# Substitutions in a minibinder against an ArsR family regulator

The target is a DNA-binding transcriptional regulator of the ArsR family, from Clostridiaceae.

Target sequence: MNIDTIYEKKILCEFVYSPLKEMLCALHVLYKSDHHLHRKTWIDTVNEHMSQELKKEIIEVGEFTEGYIVPLDFMIAFAECNNLSVLSSIEFLEDVPLYKITKIIKTYDINRKITEAQYSRLINLLKSFYINVFSHELKYIEPMMVRVLKKKSSYAKEKGIMALIDSIHERIKIEDEEIVFYKYREFRMKWADIKKITINISTFISPHLLLGYNKNSLDLTVLLELQHYEKEAPKDLEKVLKALGDGTRLRILKEISKKGKTTQELSTILNVSEAAVSKALKLLYQAKIVDKKRSGNYLIYTLNKLQIDYLPYKIYEYLMR

Starting binder sequence: MKKVPISADSEDGKAEWIDAEVYHDENSSYGYYIDENGKKIKLFYEYDRRGKEVYVASPKDRK

The two are predicted to dock like this:
Amino acid sequence: MNIDTIYEKKILCEFVYSPLKEMLCALHVLYKSDHHLHRKTWIDTVNEHMSQELKKEIIEVGEFTEGYIVPLDFMIAFAECNNLSVLSSIEFLEDVPLYKITKIIKTYDINRKITEAQYSRLINLLKSFYINVFSHELKYIEPMMVRVLKKKSSYAKEKGIMALIDSIHERIKIEDEEIVFYKYREFRMKWADIKKITINISTFISPHLLLGYNKNSLDLTVLLELQHYEKEAPKDLEKVLKALGDGTRLRILKEISKKGKTTQELSTILNVSEAAVSKALKLLYQAKIVDKKRSGNYLIYTLNKLQIDYLPYKIYEYLMR
Amino acid sequence: MKKVPISADSEDGKAEWIDAEVYHDENSSYGYYIDENGKKIKLFYEYDRRGKEVYVASPKDRK
Repeated sequence: MNIDTIYEKKILCEFVYSPLKEMLCALHVLYKSDHHLHRKTWIDTVNEHMSQELKKEIIEVGEFTEGYIVPLDFMIAFAECNNLSVLSSIEFLEDVPLYKITKIIKTYDINRKITEAQYSRLINLLKSFYINVFSHELKYIEPMMVRVLKKKSSYAKEKGIMALIDSIHERIKIEDEEIVFYKYREFRMKWADIKKITINISTFISPHLLLGYNKNSLDLTVLLELQHYEKEAPKDLEKVLKALGDGTRLRILKEISKKGKTTQELSTILNVSEAAVSKALKLLYQAKIVDKKRSGNYLIYTLNKLQIDYLPYKIYEYLMR
Repeated sequence: MKKVPISADSEDGKAEWIDAEVYHDENSSYGYYIDENGKKIKLFYEYDRRGKEVYVASPKDRK
């Protein structure tokens, strides 16, 4: 699903929400869970509720797919999957002849092999995992993933595509004529060769640097680390809920939801004193529900929509994990 | 002691290796090693083309 597109200096930059890629990242995390402690609560919950048969299959398929790195290579080779639903993407991959799959695998590593039986197991696992596990998580993470991609698009429009790429991972270095990616070896790509950049996002794959490239294309993944809660009620969740639990504060948020406003504007619109509006905005700001920016001699308050999108996930993570 | 691959500014793109004791933080998705000056250097878990686990330092943390 294309979220936004930027054309800058002969480079087409697309911001893409790819739920199948996210599911492959989730499978990698379940296979190598000790590397991804930011998702420990989800890992523990899913492991508690999955059948033993599904758990076994995740491990066994992980063994012959290099921890699900192999199907991530398919997402680069078959870019149309990035714009499909999870089930439609799996159906697309199921219909690809094995000799084409084998060719793609050898393009990225000559020593990799997959049999017809192994490929069928992978496809069946993807269907089963989506239906029984991943579809439930996806509904909670999708709003945040889309919102963050939109924010990254806005950042790139303001600061440029190079600034965006530099911000994605600390193991990316921007040089005058090249981008350098510090993985198990250095990967270098010249700016002059790049025609297309695809920016996607994952809540699972942190702290890995996912690098995909094709002849003239880059595929880069923004990392969105979600908070996890352990034994005690999270103080930030409590603070957000307390700040939202007021009629005047909810009216303020409604008024700034489309366009930022000053204390004076809100006082007039709501027929409430400026002192009362200022106090309400202070509580909302401290809870990170609003942002503020200076415009001349005034502060403009805007809704932090990401915090609002994140709230159902914070509640879900605490109550249901 | 483990031989730890680190990212290097190498024109041929080959990783450089050092002998280091790798430590793991149970509350973190990262490993680390202690450099010669006592500085804690964060290590990323990575996979080579064969799926073998390796450890990579950020270029920002290199000498």

Every structure and every verdict on binding here is a prediction drawn from a modeled interface, and none was measured.

## 1. S29D+R50Y+P59N+D61E

Predicted affinity was lower for this mutant than for its parent, the starting design. In the parent, binder Ser29 hydrogen-bonded from a loop to the backbone of target His35 and Leu37 and rested against Pro207. Binder Pro59 lay on target Arg171 and Tyr182, Asp61 sat near the like-charged target Glu170, and Arg50 was peripheral. The mutant could not be placed reliably on the target, so no new contacts could be read and no single substitution blamed.

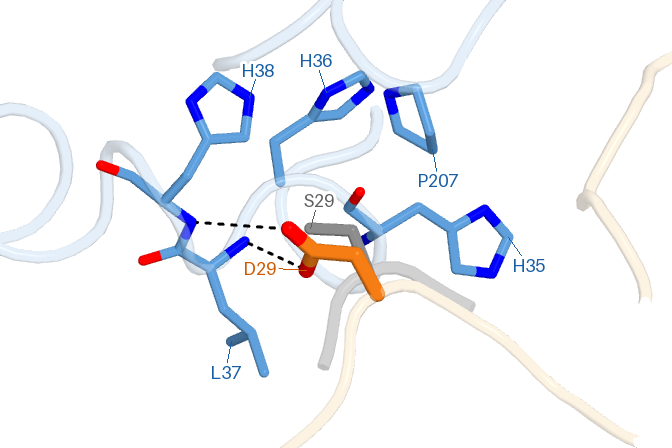
S29D near target His35, His36, Leu37, His38 and Pro207, with the old side chain gray, the new one orange and target residues blue. In every panel, a dashed line is a polar contact in that particular model; some don't hold up in repeat predictions, and the text doesn't count them.

## 2. A8I+S29L+Y30D+K60E

With these substitutions, predicted affinity was much lower, and the starting design remained the parent. Binder Ser29 and Tyr30 had both leaned on target Pro207, while Ala8 and Lys60 only grazed the target. Leucine has no hydroxyl for hydrogen bonding, and aspartate is a poor replacement for an aromatic ring against proline. Either might have hurt, but the mutant's placement was too uncertain to tell.

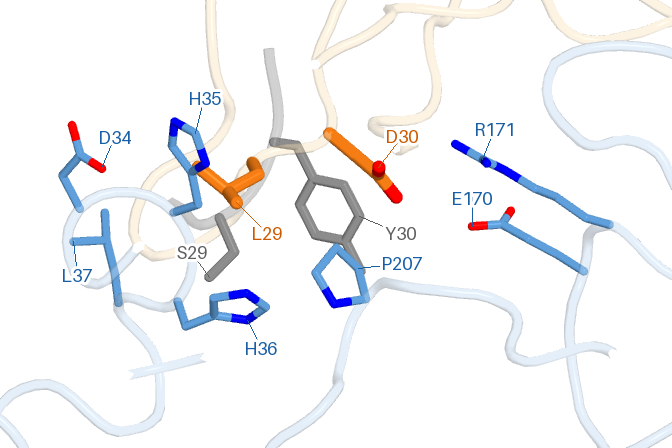
S29L+Y30D with target Asp34 to Leu37, Glu170, Arg171 and Pro207.

## 3. S7L+S29N

This pair gave higher predicted affinity and became the new parent. In the binder's first strand, Ser7 had touched target Tyr182, whereas Leu7 lay against Arg185, whose long hydrocarbon stem can accommodate a nonpolar neighbor. Binder Asn29 kept the hydrogen bond to the target Leu37 backbone and fitted against His35, His36, Leu37 and Pro207. Elsewhere, binder Ala15 reached target Tyr182, Glu46 reached Tyr184 and His208, and Asp9 was no longer near the like-charged Glu186. Broader packing plausibly helped, though the two substitutions could not be separated.

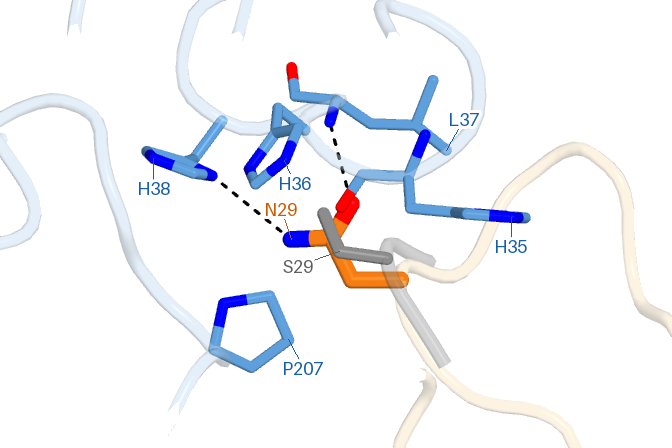
S29N beside target His35 to His38 and Pro207.

## 4. R49E+K52N

The mutant's predicted affinity was far lower than the parent's, and it was dropped. From a binder loop, Arg49 had formed a salt bridge with target Asp73, packed against Tyr108 and Tyr184, and made a backbone hydrogen bond to Arg112, despite sharing its charge. Glu49 retained only the Tyr184 contact. Binder position 52 had no lasting contact with either side chain, so the shorter, oppositely charged residue at 49 was the likelier cause.

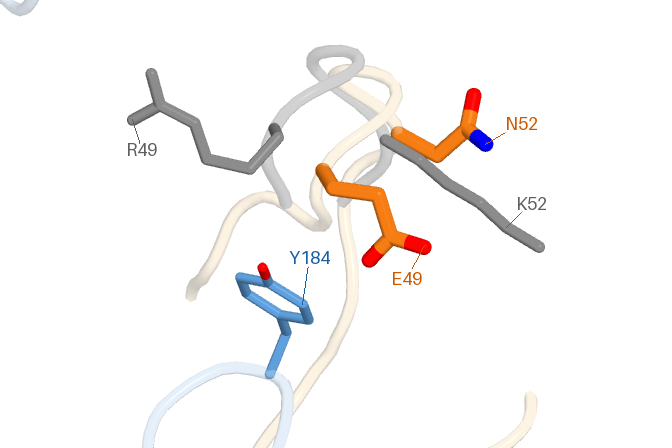
R49E+K52N with target Tyr184, the old binder superimposed on the new pose.

## 5. N29Q+K42R+D48Y+R50Q

Predicted affinity came out lower, leaving the parent in place. Binder Gln29 added hydrogen bonds to target Glu225 and the His38 backbone, and Arg42 preserved the salt bridge that Lys42 had made with target Glu170. However, binder Tyr48 gave up the packing of Asp48 on target Tyr184, and Glu46 lost contacts with target Arg171, His208 and Leu209. Binder position 50 stayed marginal. The losses along the binder's fourth strand may have outweighed the added hydrogen bonds.

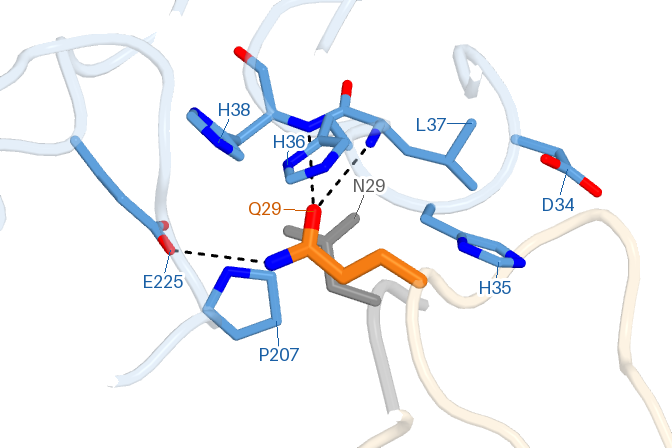
N29Q among target Asp34 to His38, Pro207 and Glu225.

## 6. N27D+V54I

These substitutions left predicted affinity much lower and were not kept. Binder position 27 skimmed target Leu37 before and after, and Ile54, in the fifth strand, sat on target Tyr184 as valine had. Binder Glu46 lost its own contact with Tyr184, and Glu53 replaced Asn29 against target His35. Isoleucine's extra carbon might have disturbed the fit around Tyr184, but the contacts did little to explain so large a drop.

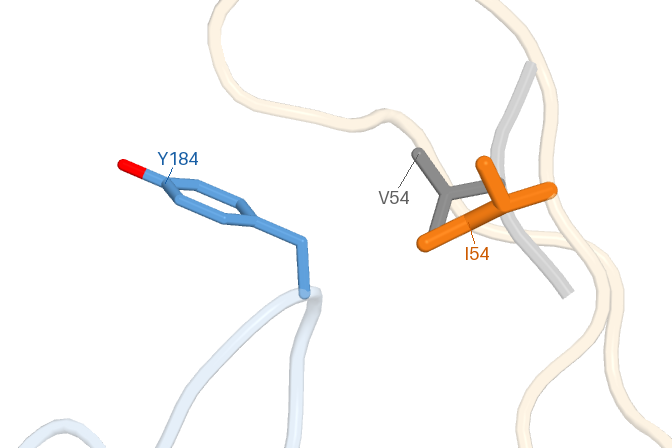
V54I against target Tyr184.

## 7. H24Q+N27D

Relative to the parent, predicted affinity was lower, so this mutant was set aside. Both positions lie in a binder loop, where 24 made no persistent target contact and 27 still only brushed target Leu37. Binder Glu46 again came away from target Tyr184, but nothing at the substituted positions accounted for the result.

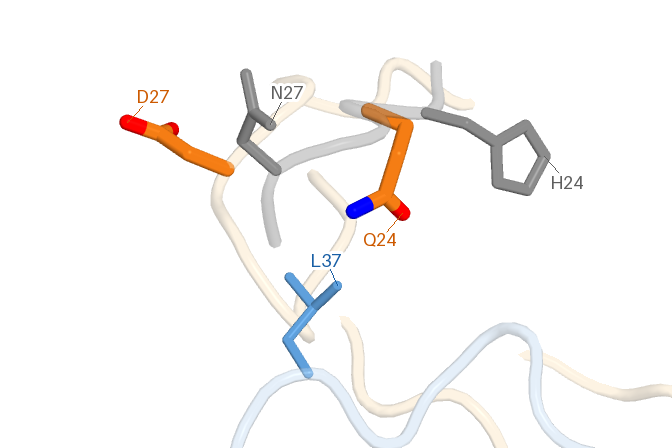
H24Q+N27D with target Leu37.

## 8. E46D+R49E

Lower predicted affinity followed this pair, and the parent stood. Binder Glu46 had formed a salt bridge with target Arg171, packed on it and on Lys183, Tyr184 and His208, and hydrogen-bonded to the Leu209 backbone. The shorter Asp46 lost the last three partners but paired its charge with both Arg171 and Lys183. Binder Glu49 again kept only target Tyr184. Since position 46 still satisfied the basic patch, suspicion fell more on 49.

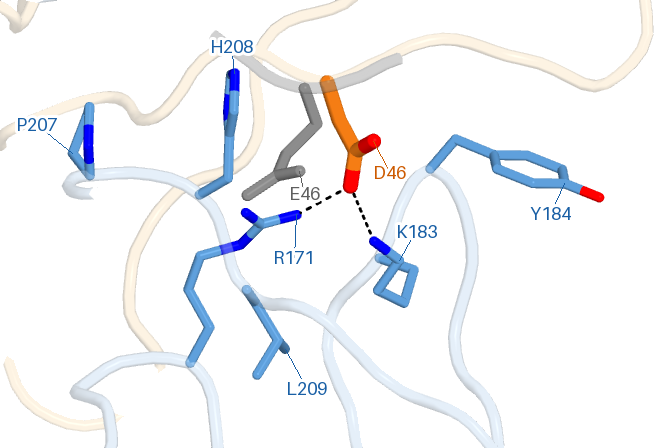
E46D with target Arg171, Lys183, Tyr184 and Pro207 to Leu209.

## 9. N29S+R49E+R50N+D61Y

This combination had far lower predicted affinity and was discarded. Binder Ser29 bonded to the target His38 backbone and touched Pro207, covering less of the target than asparagine had. Binder Asn50 lost its faint contacts, and Tyr61 just reached target Glu170. Binder Glu49 once more lacked arginine's salt bridge to target Asp73, and Glu46 slipped off Tyr184 and His208. Several losses coincided, with R49E a recurring suspect.

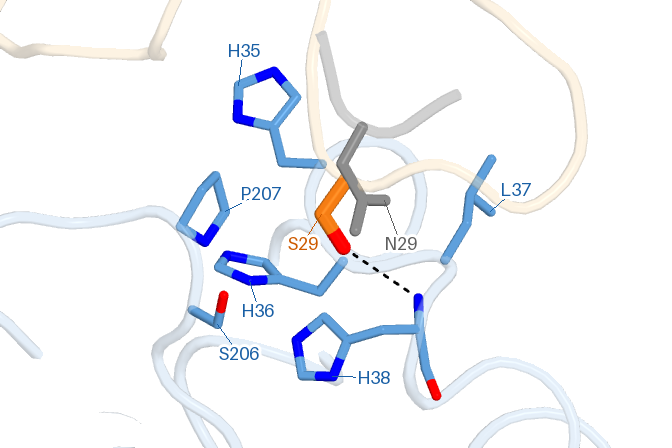
N29S beside target His35 to His38, Ser206 and Pro207.

## 10. D9G+H24Q+N27D+N29S

Here predicted affinity was higher, and the mutant took over as parent. Binder Ser29 kept the hydrogen bond to the target Leu37 backbone without asparagine's packing, while positions 24 and 27 still had little or no contact. Binder Gly9, like Asp9, hardly met target Tyr182, but its neighbors gained backbone hydrogen bonds: Ser10 to target Lys173 and Tyr182, and Glu11 to Lys173.

Glycine's flexibility may have let the first strand settle against the target. H24Q+N27D had fared poorly without the other two, which pointed toward D9G or N29S without isolating either.

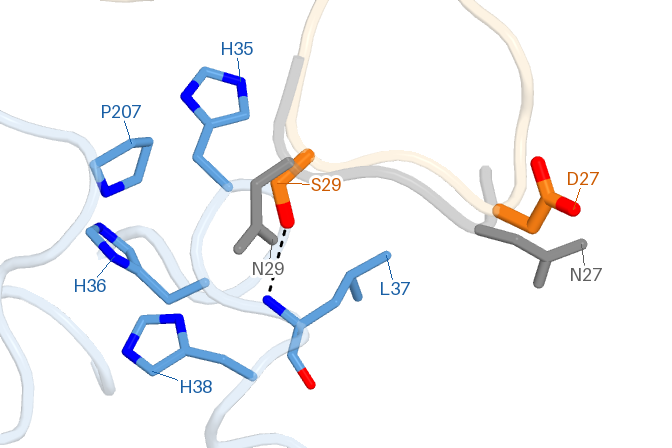
N27D+N29S near target His35 to His38 and Pro207.

## 11. E16I+E46D

Predicted affinity was higher with these substitutions, and both were carried forward. Binder Asp46 kept salt bridges to target Arg171 and Lys183 and packing on Lys183 and Tyr184, while giving up His208 and Leu209. Negative charge therefore seemed to matter more than reach, and the result cast further suspicion on R49E in mutant 8.

Binder Ile16 had no stable target contact, although isoleucine favors strands and might have steadied the second one. In the first strand, binder Leu7 and Ser10 now packed on target Tyr182, with Ser10 also hydrogen-bonding to it, as the recently gained backbone bonds disappeared. Neither substitution could claim the gain alone.

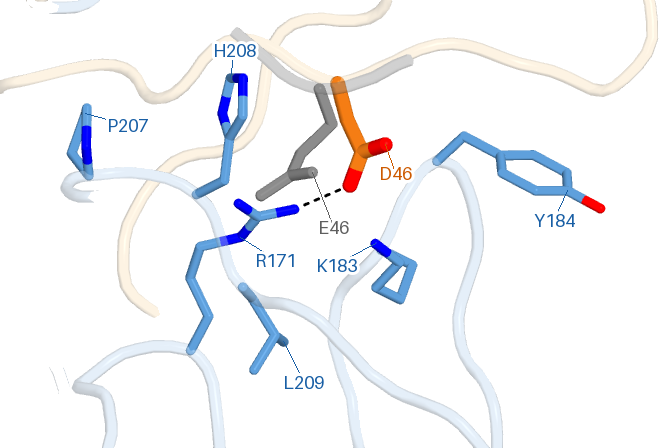
E46D facing target Arg171, Lys183, Tyr184 and Pro207 to Leu209.

## 12. F44W+V54I

Against the new parent, predicted affinity was much lower, and the pair was rejected. Binder Trp44 touched the same target residues as Phe44 (His169, Glu170, Arg171 and Pro207), and Ile54 stayed on target Tyr184. However, binder Leu7 moved from target Tyr182 and Arg185 to Tyr184, and Ser10 lost its hydrogen bond to Tyr182. The bulkier side chains may have shifted the binder. New salt bridges from binder Glu53 to target Lys32 and from binder Lys60 to target Glu170 apparently did not compensate.

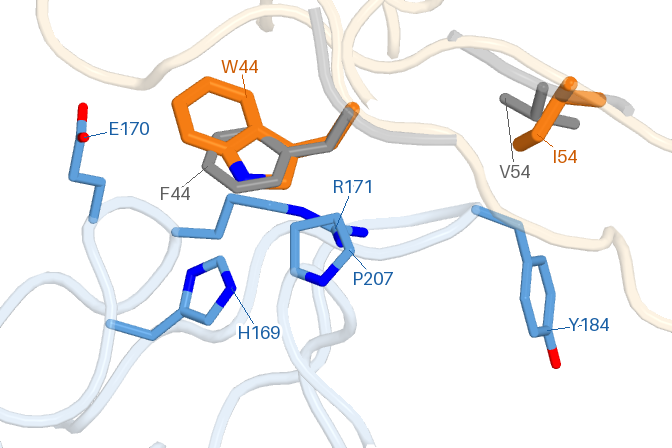
F44W+V54I with target His169, Glu170, Arg171, Tyr184 and Pro207.

## 13. W17Y+K40R

The outcome was a much lower predicted affinity, with no change of parent. Binder Trp17, in the second strand, had lightly touched target Tyr184 and Arg185, which the smaller tyrosine no longer did. Binder position 40 stayed clear of the target. Binder Ala15 lost target Glu186, and Arg49 lost target Asp109. Tryptophan may have supported the binder's own fold, since these modest changes hardly explained the size of the effect.

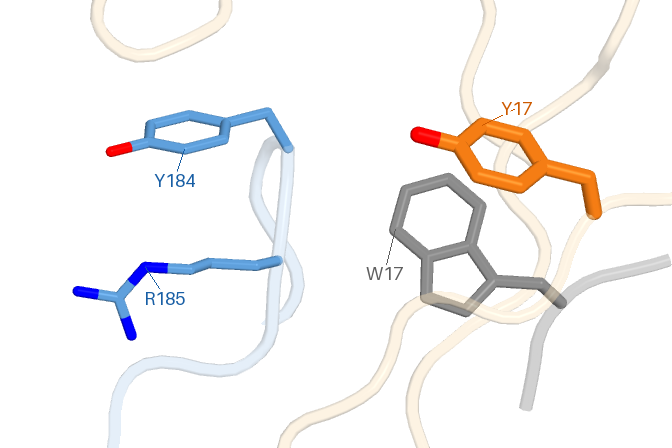
W17Y near target Tyr184 and Arg185.

## 14. K42R+E53G

Predicted affinity fell far below that of the parent, which was retained. Binder Arg42 maintained the salt bridge to target Glu170, and Gly53 lost only a glancing contact with target His35. Farther away, binder Leu7 left target Tyr182 and Arg185, and Ser10 lost its Tyr182 hydrogen bond, although Tyr45 and Tyr47 gained contacts. Glycine often destabilizes strands and might have loosened the fifth, but K42R could not be cleared.

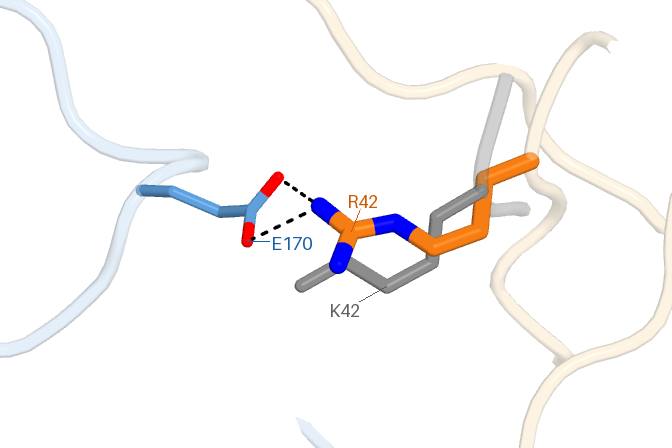
K42R opposite target Glu170.

## 15. D25E+R49E

Much lower predicted affinity kept this mutant from replacing the parent. Binder loop position 25 had no regular target partner in either form. In this parent, binder Arg49 packed on target Asp109 and Tyr184 and hydrogen-bonded to Tyr184, while lying near the like-charged Arg185. Glutamate removed that potential repulsion but kept only the Tyr184 packing, and the first strand's Leu7 and Ser10 contacts again gave way. Arginine's reach toward an acidic neighbor seemed worth the nearby positive charge.

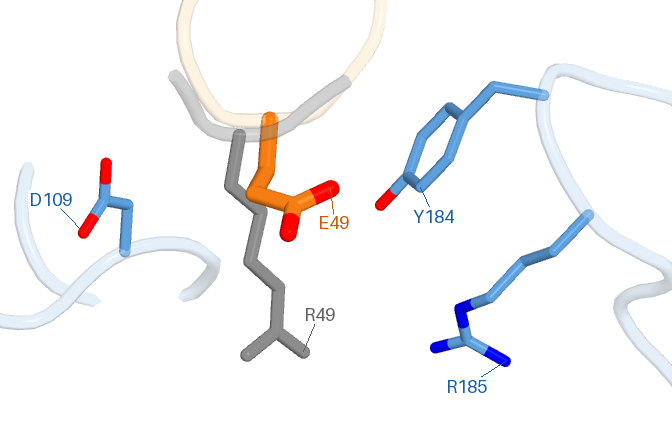
R49E with target Asp109, Tyr184 and Arg185.

## 16. E11K+R49E

For this mutant, predicted affinity was far lower, and the parent was kept. Binder position 11 had no consistent contact with either charge. Binder Glu49 both packed on and hydrogen-bonded to target Tyr184 but lost Asp109, while Leu7 and Ser10 again lost their hold on target Tyr182. Keeping the Tyr184 hydrogen bond was evidently not enough. R49E was never tested alone, but all five mutants carrying it had lower predicted affinity.

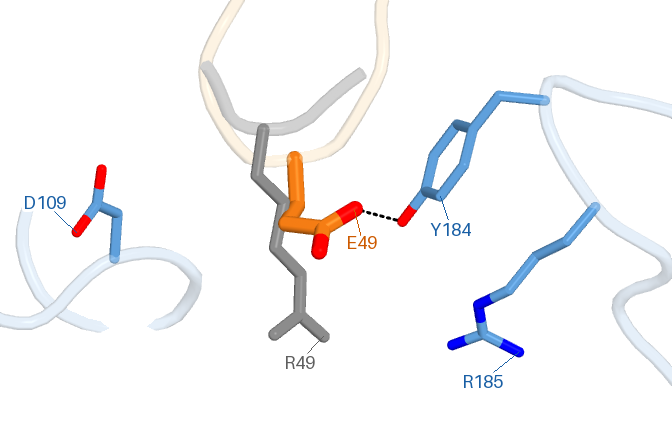
R49E beside target Asp109, Tyr184 and Arg185.

## The best design and what the target favors

Mutant 11 was the best overall, with a confidently modeled interface and much higher predicted affinity than the starting design. It carried S7L+D9G+E16I+H24Q+N27D+E46D, with position 29 back at serine.

Final binder sequence: MKKVPILAGSEDGKAIWIDAEVYQDEDSSYGYYIDENGKKIKLFYDYDRRGKEVYVASPKDRK

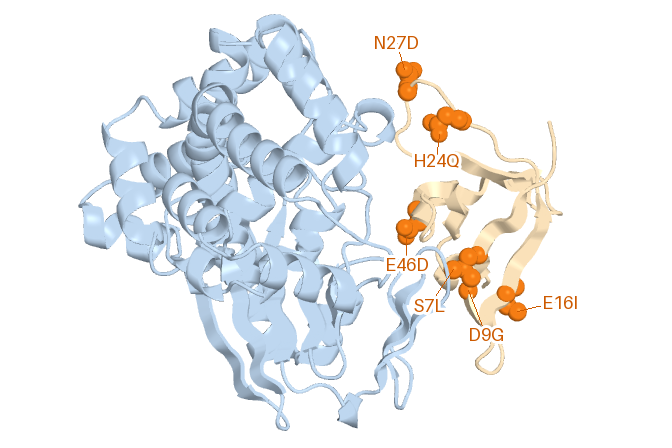
The whole final complex, with the target pale blue, the binder pale orange and side chains that differ from the start as orange spheres.

The predictions favored complementary charges along the binder's fourth strand: Lys42 opposite target Glu170, and an acid at 46 between target Arg171 and Lys183. Aromatic residues lay alongside, with binder Phe44 on target His169 to Arg171 and Pro207, Tyr45 on His35, and Tyr47 on Lys32 and His35. Of these, Tyr45 and Tyr47 were never varied.

Target Tyr184 was covered by binder Asp46, Asp48, Val54 and Arg49, whose long, positive side chain also reached target Asp109. In the first strand, the predictions favored nonpolar Leu7 against target Tyr182 and Arg185, together with a hydrogen bond from binder Ser10 to Tyr182. At binder position 29, a small, neutral, polar residue, serine or asparagine, suited the target backbone around Leu37, with binder Tyr30 resting on target Pro207.

The clearest thing to avoid was glutamate at binder position 49. Bulkier residues at 44, 48 and 54, glycine at 53, and the replacement of Trp17 or Tyr30 also accompanied lower predicted affinity, though always alongside other substitutions.